# Side-chain replacements in an antibody Fv modeled against methionine–tRNA ligase

The starting design is an antibody Fv directed at a methionine–tRNA ligase sequence from the Patescibacteria group.

Target: MTIKQKPNVSYDDFLKLDLRVGTIVSADDLENSNKLIKMIVDDGGDKRQIIAGIKKQYKVEDLVGKQVVFIANLEPREIAGLVSNGMILASHTGDDLPVVLIPERAVPDGSQIS

Starting design: VH: EVQLQQSGPELVQPGASVKISCKTSGYTFTDEDMHWVKQSHGKSLEWIGGIDPENGKASYKQSFKDKATLTVDKSSSTAYMELNSLTSEDSAVYYCATMIFAYWGQGTLVTVSA VL: DILLTQSPAILSVSPGERVSFSCRASQSLGNYLHWFQQRINGSPRLLIEYVNKLRSGIPSRFSGSGSGTDFTLTINSVESEDIADYYCQQLLDIVKTFGSGTKLEIK

In silico complex, binder last:
């Protein structure tokens, strides 16, 4: 089955996305969810709460200290009653099994992605 | 324009129940959690609970778990709060709020007469 | 639940004066603190989100600052329309909490 390409976007539209590297400085399981992890992501200037559905692939102790790629300027949403600001980028492998994107080598927190 | 229109004032007797409505317009109802807030006369604001209108899942402040029930009707874009077993301590103005408290209803006065 | 302590309970100032409202949290909130204004007989109005981000349509005389557990709302030059109660709110947890409020009076 071939995955259909989304319509083209302009370069100016791509530039609207504030994609950065940040470090997960804390992570907590959510008691009433088998999918969600609450994280604090530090981008070298700002610390933000991000809720993600990665619990099937990751334990909280394995996340703390990990650098991730995230979008910083997504409109806030409430996820399971928690305010989430931004979104960690992940691929899906197999049957909806997310794998977070990380920098190939350590970089300064707040490094921009292009 | 985002608008939250609440049902009118209620005068009720102790032991009764009341159901307050919050009809929404100007945004996609299922995209934003709905919150309910109590304000007794001359007192601060107290969060009662919130509901995800997409799946109907609610969270409550512990003190309201046996007092309040939150529901939604997607077809009418309306949120509801039912208060049971009313006492004089439940006399207050009750607000609905959405978009992470950016928009509020006009309030509904509930008076529980002796 | 996260406790928010506002002080003082009442501020009484003259028009044109600078005024500051204090909010202290029982634990670090990061930047997950909002400020609201409530005029008599009105609904709460969101003034400032995430400590220091002024909502569209709110006059520039309002500002917010602070971090961690200590937060401040400031009105640079108070006007008569600013007579209201002011509340802080934390949004770090599922359970949201508000401060006890500070009443602003104009002499």
């Amino acid at each position: 089955m071939t995955i259909k390409q989304k319509p083209n976007v302009s370069y100016d539209d791509f530039l609207k996305l504030d994609l950065r590297v940040g470090t997960i400085v804390s992570a907590d399981d959510l008691e009433n969810s088998n999918k969600l992890i609450k994280m604090i992501v530090d981008d070298g200037g700002d610390k933000r709460q991000i809720i993600a559905g990665i619990k099937k692939q990751y334990k909280v102790e394995d996340l703390v200290g990990k650098q991730v790629v995230f979008i910083a300027n997504l409109e806030p949403r409430e996820i399971a009653g928690l305010v989430s600001n931004g979104m960690i980028l992940a691929s899906h492998t197999g049957d909806d099994l997310p794998v977070v994107l990380i920098p190939e080598r350590a970089v300064p927190d707040g490094s921009q992605i292009s | 324009e985002v608008q939250l229109q609440q049902s009118g004032p209620e005068l009720v007797q102790p032991g009764a129940s009341v159901k307050i409505s919050c009809k929404t317009s100007g945004y996609t109802f299922t995209d934003e959690d709905m919150h309910w807030v109590k304000q007794s006369h001359g007192k601060s604001l107290e969060w009662i609970g919130g509901i995800d209108p997409e799946n109907g899942k609610a969270s409550y402040k512990q003190s309201f778990k046996d007092k309040a029930t939150l529901t939604v009707d997607k077809s009418s874009s309306t949120a509801y709060m039912e208060l049971n077993s009313l006492t004089s301590e439940d006399s207050a103005v009750y607000y609905c709020a959405t978009m992470i408290f950016a928009y509020w209803g006009q309030g509904t006065l509930v008076t529980v007469s002796a | 639940d996260i406790l928010l302590t506002q002080s003082p309970a009442i501020l009484s100032v003259s028009p044109g004066e600078r005024v500051s409202f204090s909010c202290r949290a029982s634990q670090s909130l990061g930047n997950y603190l909002h400020w609201f204004q409530q005029r008599i007989n009105g609904s709460p109005r969101l003034l400032i989100e995430y400590v220091n981000k002024l909502r569209s349509g709110i006059p520039s005389r309002f500002s917010g600052s602070g971090s961690g557990t200590d937060f401040t709302l400031t009105i640079n030059s108070v006007e008569s329309e600013d007579i209201a109660d002011y509340y802080c709110q934390q949004l770090l947890d599922i359970v949201k909490t508000f401060g006890s409020g500070t009443k602003l009076e104009i002499k």

All structures and binding effects here come from computation, not measurement. Binder residues carry the prefix H: (heavy chain) or L: (light chain) and are numbered sequentially along each chain, without an antibody numbering scheme. Unprefixed residues belong to the target.

The heavy chain meets E78, which hydrogen-bonds to H:H35 and lies against the like-charged H:D33, while H:I100 rests on P76, E78 and V83. The light chain spans D46, Q49, P76, G81 through V83, and N85. Each variant is built on the best design so far, called the baseline.

## 1. Variant at L:32 and L:93

The replacements are Y to Q at position L:32 and D to I at position L:93. In CDR-L1, L:Y32 lies against Q49, V83 and N85, hydrogen-bonding to N85 and the Q49 backbone. L:D93, in CDR-L3, grazes G81 and L82.

Versus the baseline, the pair is predicted to bind far worse and is discarded. No reliable pose emerges. Losing the broad aromatic face is a plausible cause, although neither replacement is isolated.

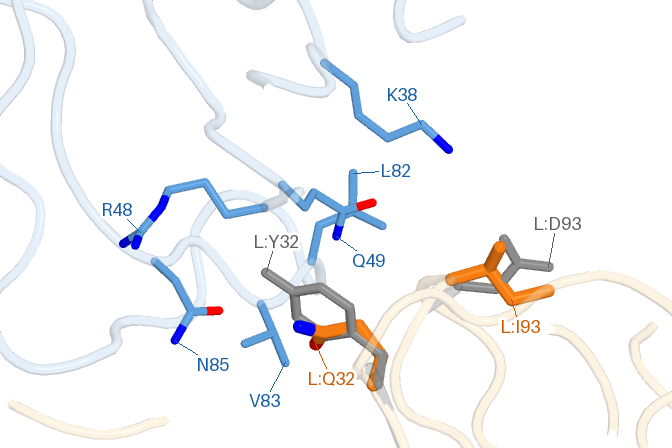
Y to Q at L:32 and D to I at L:93, overlaid on the baseline pose near Q49, L82, V83 and N85 (old side chains gray, new orange, target blue). In every panel, a dashed line is a polar contact in that particular model; the text counts only contacts that most of the models share.

## 2. Variant at L:32 and L:92

This variant combines Y to W at position L:32, the tyrosine bridging Q49 and N85, with L to S at position L:92, which brushes Q49 and L82.

When modeled, the complex is strongly destabilized, and the pair is dropped. Its placement is uncertain. Tryptophan may be too wide for the tyrosine's site, or the smaller serine may weaken CDR-L3.

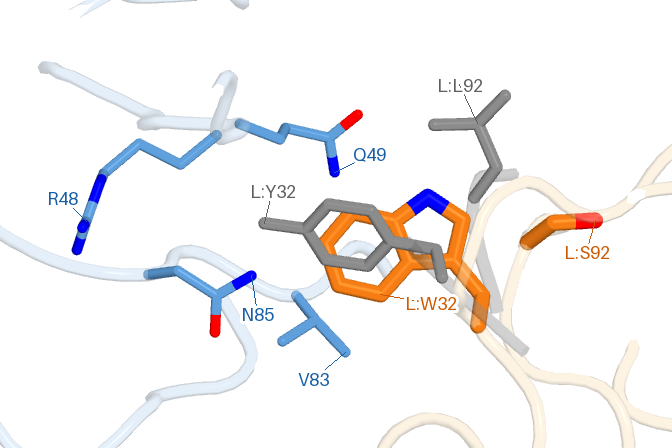
Y to W at L:32 and L to S at L:92, with R48, Q49, V83 and N85.

## 3. Variant at H:100

The replacement is I to F at position H:100, where the CDR-H3 isoleucine contacts P76, E78 and V83.

With phenylalanine in place, the binder is expected to hold the target far more loosely, so isoleucine stays. No dependable arrangement is found. Both residues are hydrophobic, which suggests that shape matters here.

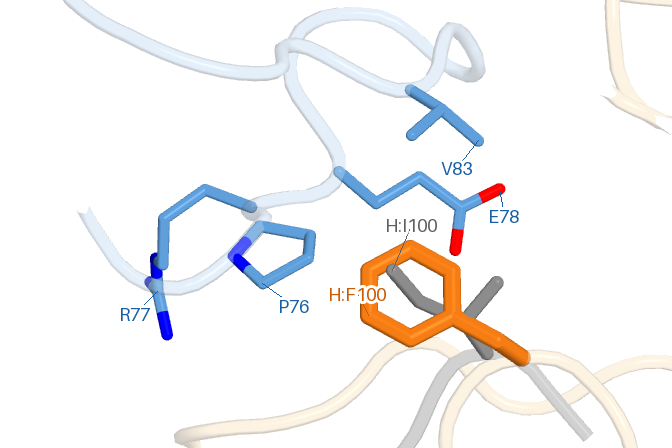
I to F at H:100, with P76, R77, E78 and V83.

## 4. Variant at L:31

N to G at position L:31 removes a CDR-L1 side chain that hydrogen-bonds to D46.

The predicted call is little change in binding, and the baseline stands. Glycine makes no persistent contact, so the D46 bond appears dispensable, perhaps because water can replace it.

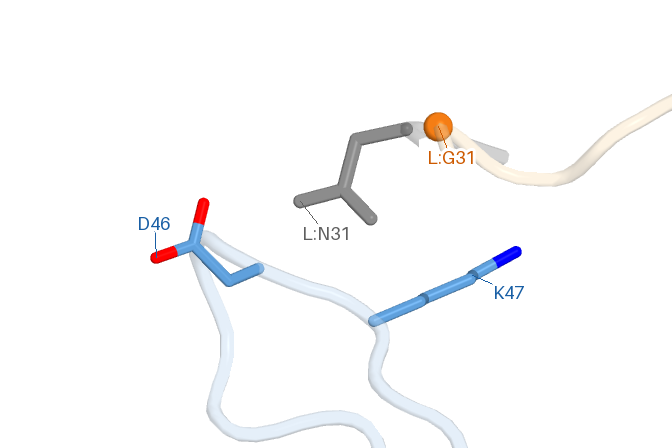
N to G at L:31, with D46 and K47.

## 5. Variant at H:31, L:31 and L:32

The replacements are D to N at position H:31, N to E at position L:31 and Y to W at position L:32. The original residues respectively skim R77, bond to D46 and cover Q49, V83 and N85.

Following these changes, the binder is predicted to bind much less tightly, and none is kept. The pose is unresolved. Tryptophan recurs from variant 2, but glutamate could also be repelled by D46.

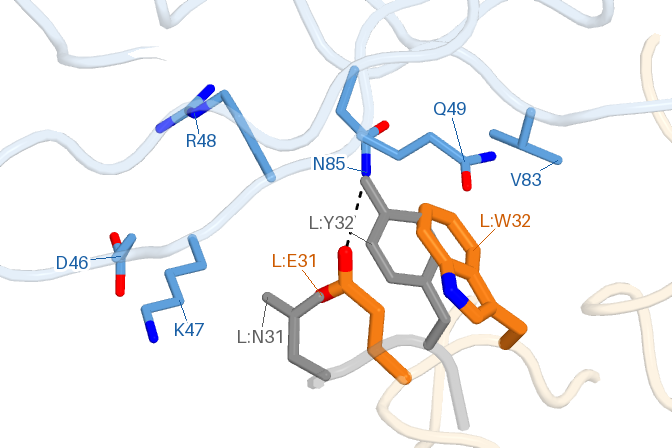
Y to W at L:32 and N to E at L:31, with D46, Q49, V83 and N85.

## 6. Variant at L:32 and L:96

Y to K at position L:32 removes the ring over Q49, V83 and N85. K to F at position L:96 removes a CDR-L3 hydrogen bond to the G81 backbone.

Versus the baseline, computed binding is far worse, and the pair is rejected. The Fv has no well-defined placement. Lysine offers no flat packing surface and phenylalanine has no side-chain donor, so either could be responsible.

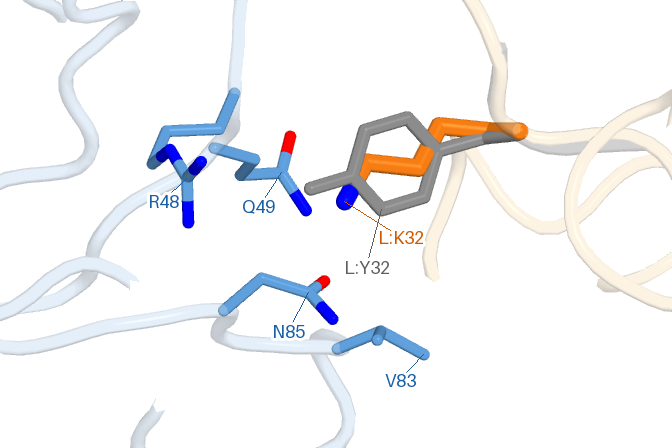
Y to K at L:32, overlaid on the baseline pose near R48, Q49, V83 and N85.

## 7. Variant at H:57

The replacement is K to M at position H:57, a CDR-H2 site without lasting target contact.

When it is modeled, the complex is essentially unaffected, and lysine is retained. Methionine also stays clear of the target, suggesting that this charge matters little.

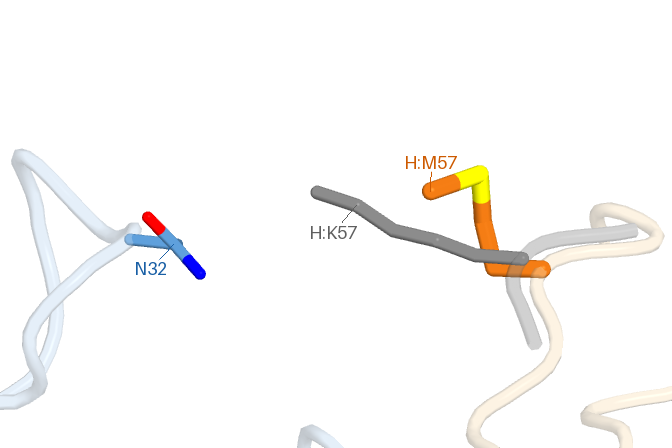
K to M at H:57, with target N32.

## 8. Variant at H:99 and L:91

This variant pairs M to F at position H:99 with L to I at position L:91. The CDR-H3 methionine has no stable target contact, while the CDR-L3 leucine rests on V83.

With both in place, the binder is expected to bind about as before, and the baseline is unchanged. H:F99 adds no contact and L:I91 still meets V83, as fits an exchange between similarly sized aliphatic residues.

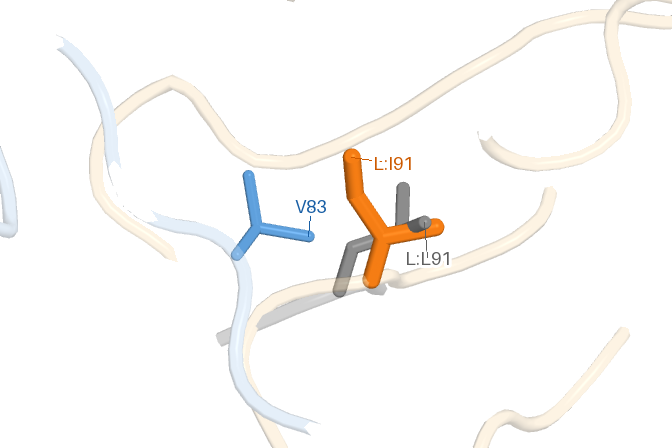
L to I at L:91, with V83.

## 9. Variant at H:100, L:50 and L:91

The replacements are I to L at position H:100, Y to W at position L:50 and L to W at position L:91. H:I100 covers P76, E78 and V83, and L:L91 also meets V83. L:Y50, in CDR-L2, contacts P76 and N85, hydrogen-bonding to the latter.

The predicted call is greatly reduced binding, and the set is discarded. No trustworthy pose results. The tryptophans may overcrowd the surface around P76 and V83, though the leucine could contribute.

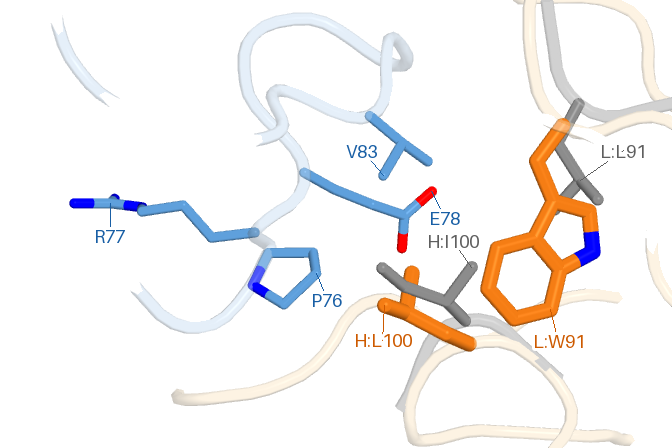
I to L at H:100 and L to W at L:91, with P76, R77, E78 and V83.

## 10. Variant at H:100

I to N at position H:100 puts a polar amide where isoleucine touches P76, E78 and V83.

Following this replacement, predicted binding is much weaker, so isoleucine remains. The complex cannot be placed reliably. Together with variant 3, this suggests that the site needs both nonpolar character and a particular shape.

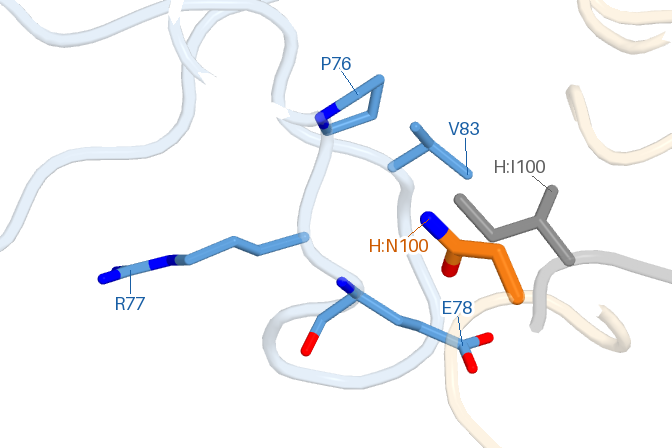
I to N at H:100, with P76, R77, E78 and V83.

## 11. Variant at L:50

Y to F at position L:50 removes the hydroxyl from a residue that lies against P76 and N85 and hydrogen-bonds to N85.

Versus the baseline, the variant is predicted to bind better, and it becomes the new baseline. L:F50 loses the hydrogen bond but keeps its packing and also reaches V83. A wholly nonpolar ring probably settles more easily against proline and valine.

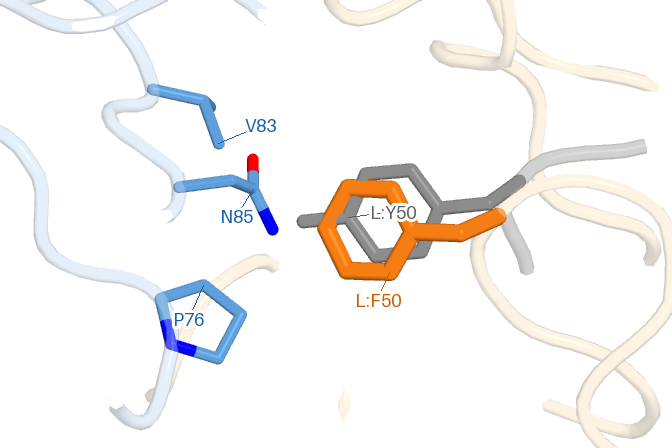
Y to F at L:50, with P76, V83 and N85.

## 12. Variant at H:57 and L:32

The replacements are K to T at position H:57, which now grazes target N32, and Y to H at position L:32, which spans Q49, V83 and N85.

When the pair is modeled, the complex is stabilized, and both are carried forward. L:H32 keeps Q49, its backbone hydrogen bond and V83, exchanging N85 for R48. L:N31 gains a backbone-to-backbone bond with K47 and L:L92 settles against Q49, while L:I94 leaves G81. H:T57 has no regular contact. The compact ring may let CDR-L1 sit closer, but its effect is not isolated.

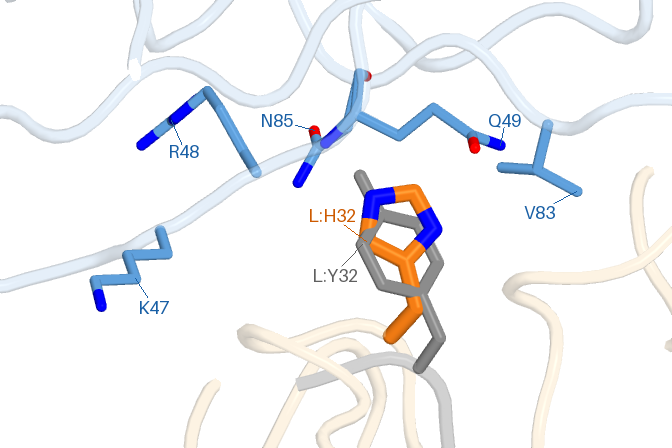
Y to H at L:32, with K47, R48, Q49, V83 and N85.

## 13. Variant at H:33 and L:30

This variant combines D to Y at position H:33, the CDR-H1 acid beside E78, with G to F at position L:30, which only skims K47.

With both in place, expected binding is about the same, and neither is retained. H:Y33 contacts E78 and G81 and bonds to the G81 backbone. L:F30 lies on I40 and K47, and L:N31 touches and bonds to D46. These contacts do not explain the absence of a gain.

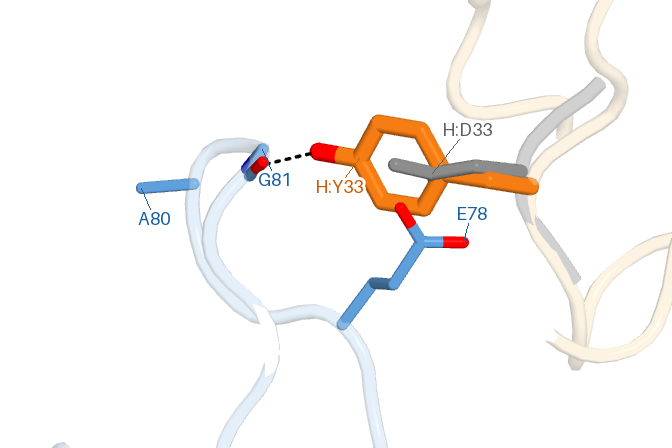
D to Y at H:33, with E78, A80 and G81.

## 14. Variant at L:50, L:92 and L:94

The replacements are F to Y at position L:50, L to Q at position L:92 and I to H at position L:94. L:F50 covers P76, V83 and N85, L:L92 has packing and a backbone hydrogen bond with Q49, and L:I94 touches L82.

The predicted call is a large loss of binding, so the baseline holds. No pose is well supported. Each change makes a nonpolar side chain more polar, which may cumulatively weaken packing.

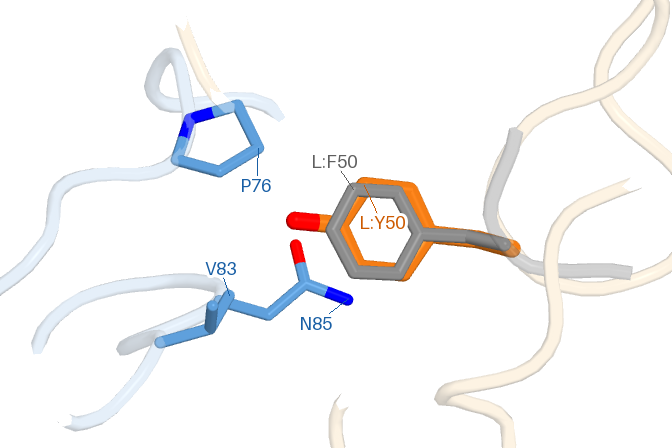
F to Y at L:50, overlaid on the baseline pose near P76, V83 and N85.

## 15. Variant at L:31, L:50 and L:96

This variant has N to H at position L:31, F to Y at position L:50 and K to L at position L:96. L:N31 bonds to N85 and, through its backbone, to K47. L:F50 rests on P76, V83 and N85, and L:K96 bonds to the G81 backbone.

Following these changes, the binder is predicted to bind far less tightly, and all are dropped. Its position is undetermined. As in variant 6, the donor to G81 is removed, a possible but unisolated cause.

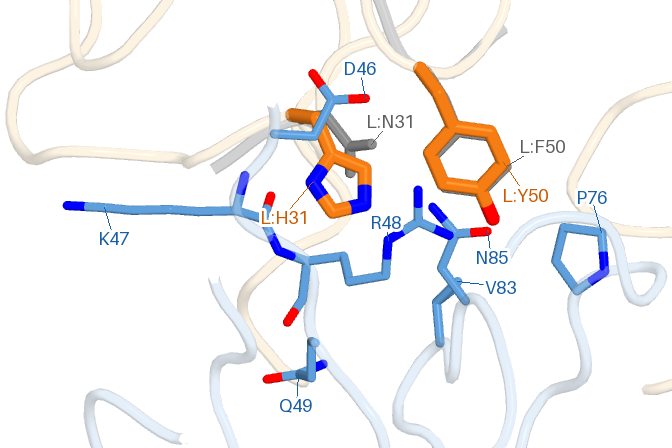
F to Y at L:50 and N to H at L:31, overlaid on the baseline pose near D46, K47, P76, V83 and N85.

## 16. Variant at L:91

The replacement is L to Y at position L:91, where leucine sits against V83.

Versus the baseline, computed binding is far worse, and leucine stays. Tyrosine still meets V83 and L:N31 gains a bond to D46, but H:I100 loses a contact with R77 and L:H32 loses R48. The larger ring may push its neighbors out of position.

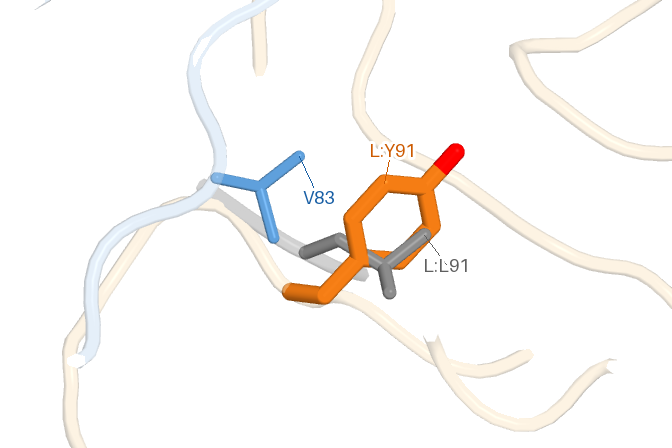
L to Y at L:91, with V83.

## 17. Variant at H:100, L:50 and L:92

The replacements are I to L at position H:100, F to L at position L:50 and L to A at position L:92. H:I100 covers P76 through E78 and V83, L:F50 covers P76, V83 and N85, and L:L92 engages Q49.

When modeled, the complex is severely destabilized, and the set is rejected. No convincing pose forms. All the new residues are nonpolar, so altered shape and reduced packing surface are the likelier causes.

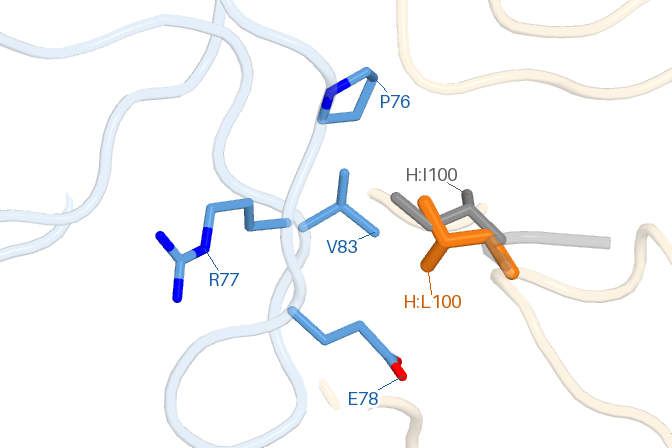
I to L at H:100, with P76, R77, E78 and V83.

## 18. Variant at L:30, L:32 and L:91

This variant combines G to F at position L:30, H to Y at position L:32 and L to I at position L:91. L:G30 brushes K47, L:H32 contacts R48, Q49 and V83 and bonds to the Q49 backbone, and L:L91 meets V83.

With these in place, the binder is expected to bind more tightly, and the variant becomes the baseline. L:F30 rests on I40 and K47, and L:I91 keeps V83. L:Y32 preserves the histidine's contacts and adds packing and a hydrogen bond with N85, while L:N31 loses its backbone bond to K47. Broader aromatic coverage may explain the gain, but no single replacement can be credited. L:F30 and L:I91 each appeared earlier in a neutral pair.

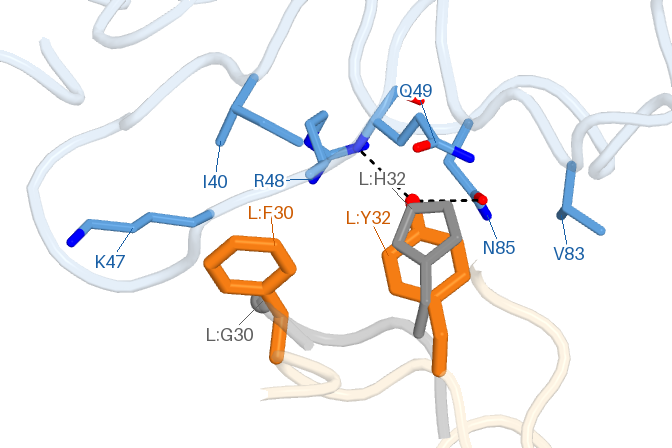
H to Y at L:32 and G to F at L:30, with I40, K47, R48, Q49, V83 and N85.

## Overall design and target preferences

Variant 18 is the best design, with a confidently modeled interface and far better predicted binding than the start. It carries H:T57, L:F30, L:F50 and L:I91, with tyrosine restored at L:32.

Final design: VH: EVQLQQSGPELVQPGASVKISCKTSGYTFTDEDMHWVKQSHGKSLEWIGGIDPENGTASYKQSFKDKATLTVDKSSSTAYMELNSLTSEDSAVYYCATMIFAYWGQGTLVTVSA VL: DILLTQSPAILSVSPGERVSFSCRASQSLFNYLHWFQQRINGSPRLLIEFVNKLRSGIPSRFSGSGSGTDFTLTINSVESEDIADYYCQQILDIVKTFGSGTKLEIK

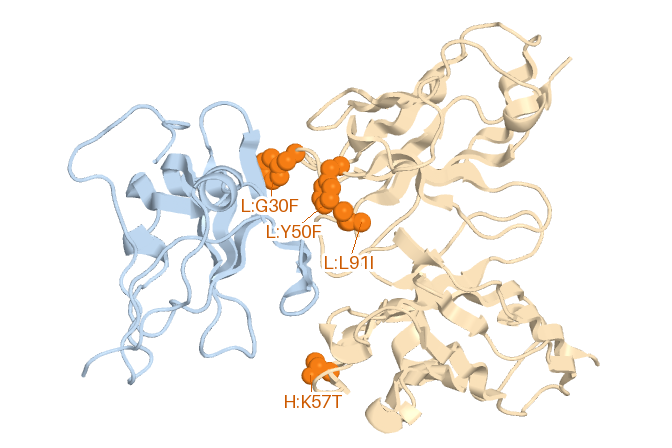
The final complex, with the target pale blue, the binder pale orange and side chains that differ from the start as orange spheres.

The predictions favor closely fitted nonpolar packing around P76 and V83, with isoleucine at H:100, phenylalanine at L:50 and leucine or isoleucine at L:91. At L:32 they favor tyrosine or histidine, rings that cover Q49 and V83 while bonding to the Q49 backbone. Phenylalanine at L:30 can extend the interface to I40 and K47.

The best design also retains H:H35 bonded to E78, L:K96 bonded to the G81 backbone, and aliphatic L:L92 and L:I94 against Q49 and L82, although none is tested alone. H:57 appears permissive, and L:31 tolerates glycine.

The clearest choices to avoid are phenylalanine or asparagine at H:100 and tyrosine at L:91. Tryptophan at L:32, L:50 or L:91, glutamine or lysine at L:32, and loss of L:K96 are disfavored only in combinations. Extra contacts or hydrogen bonds do not in themselves ensure better predicted binding.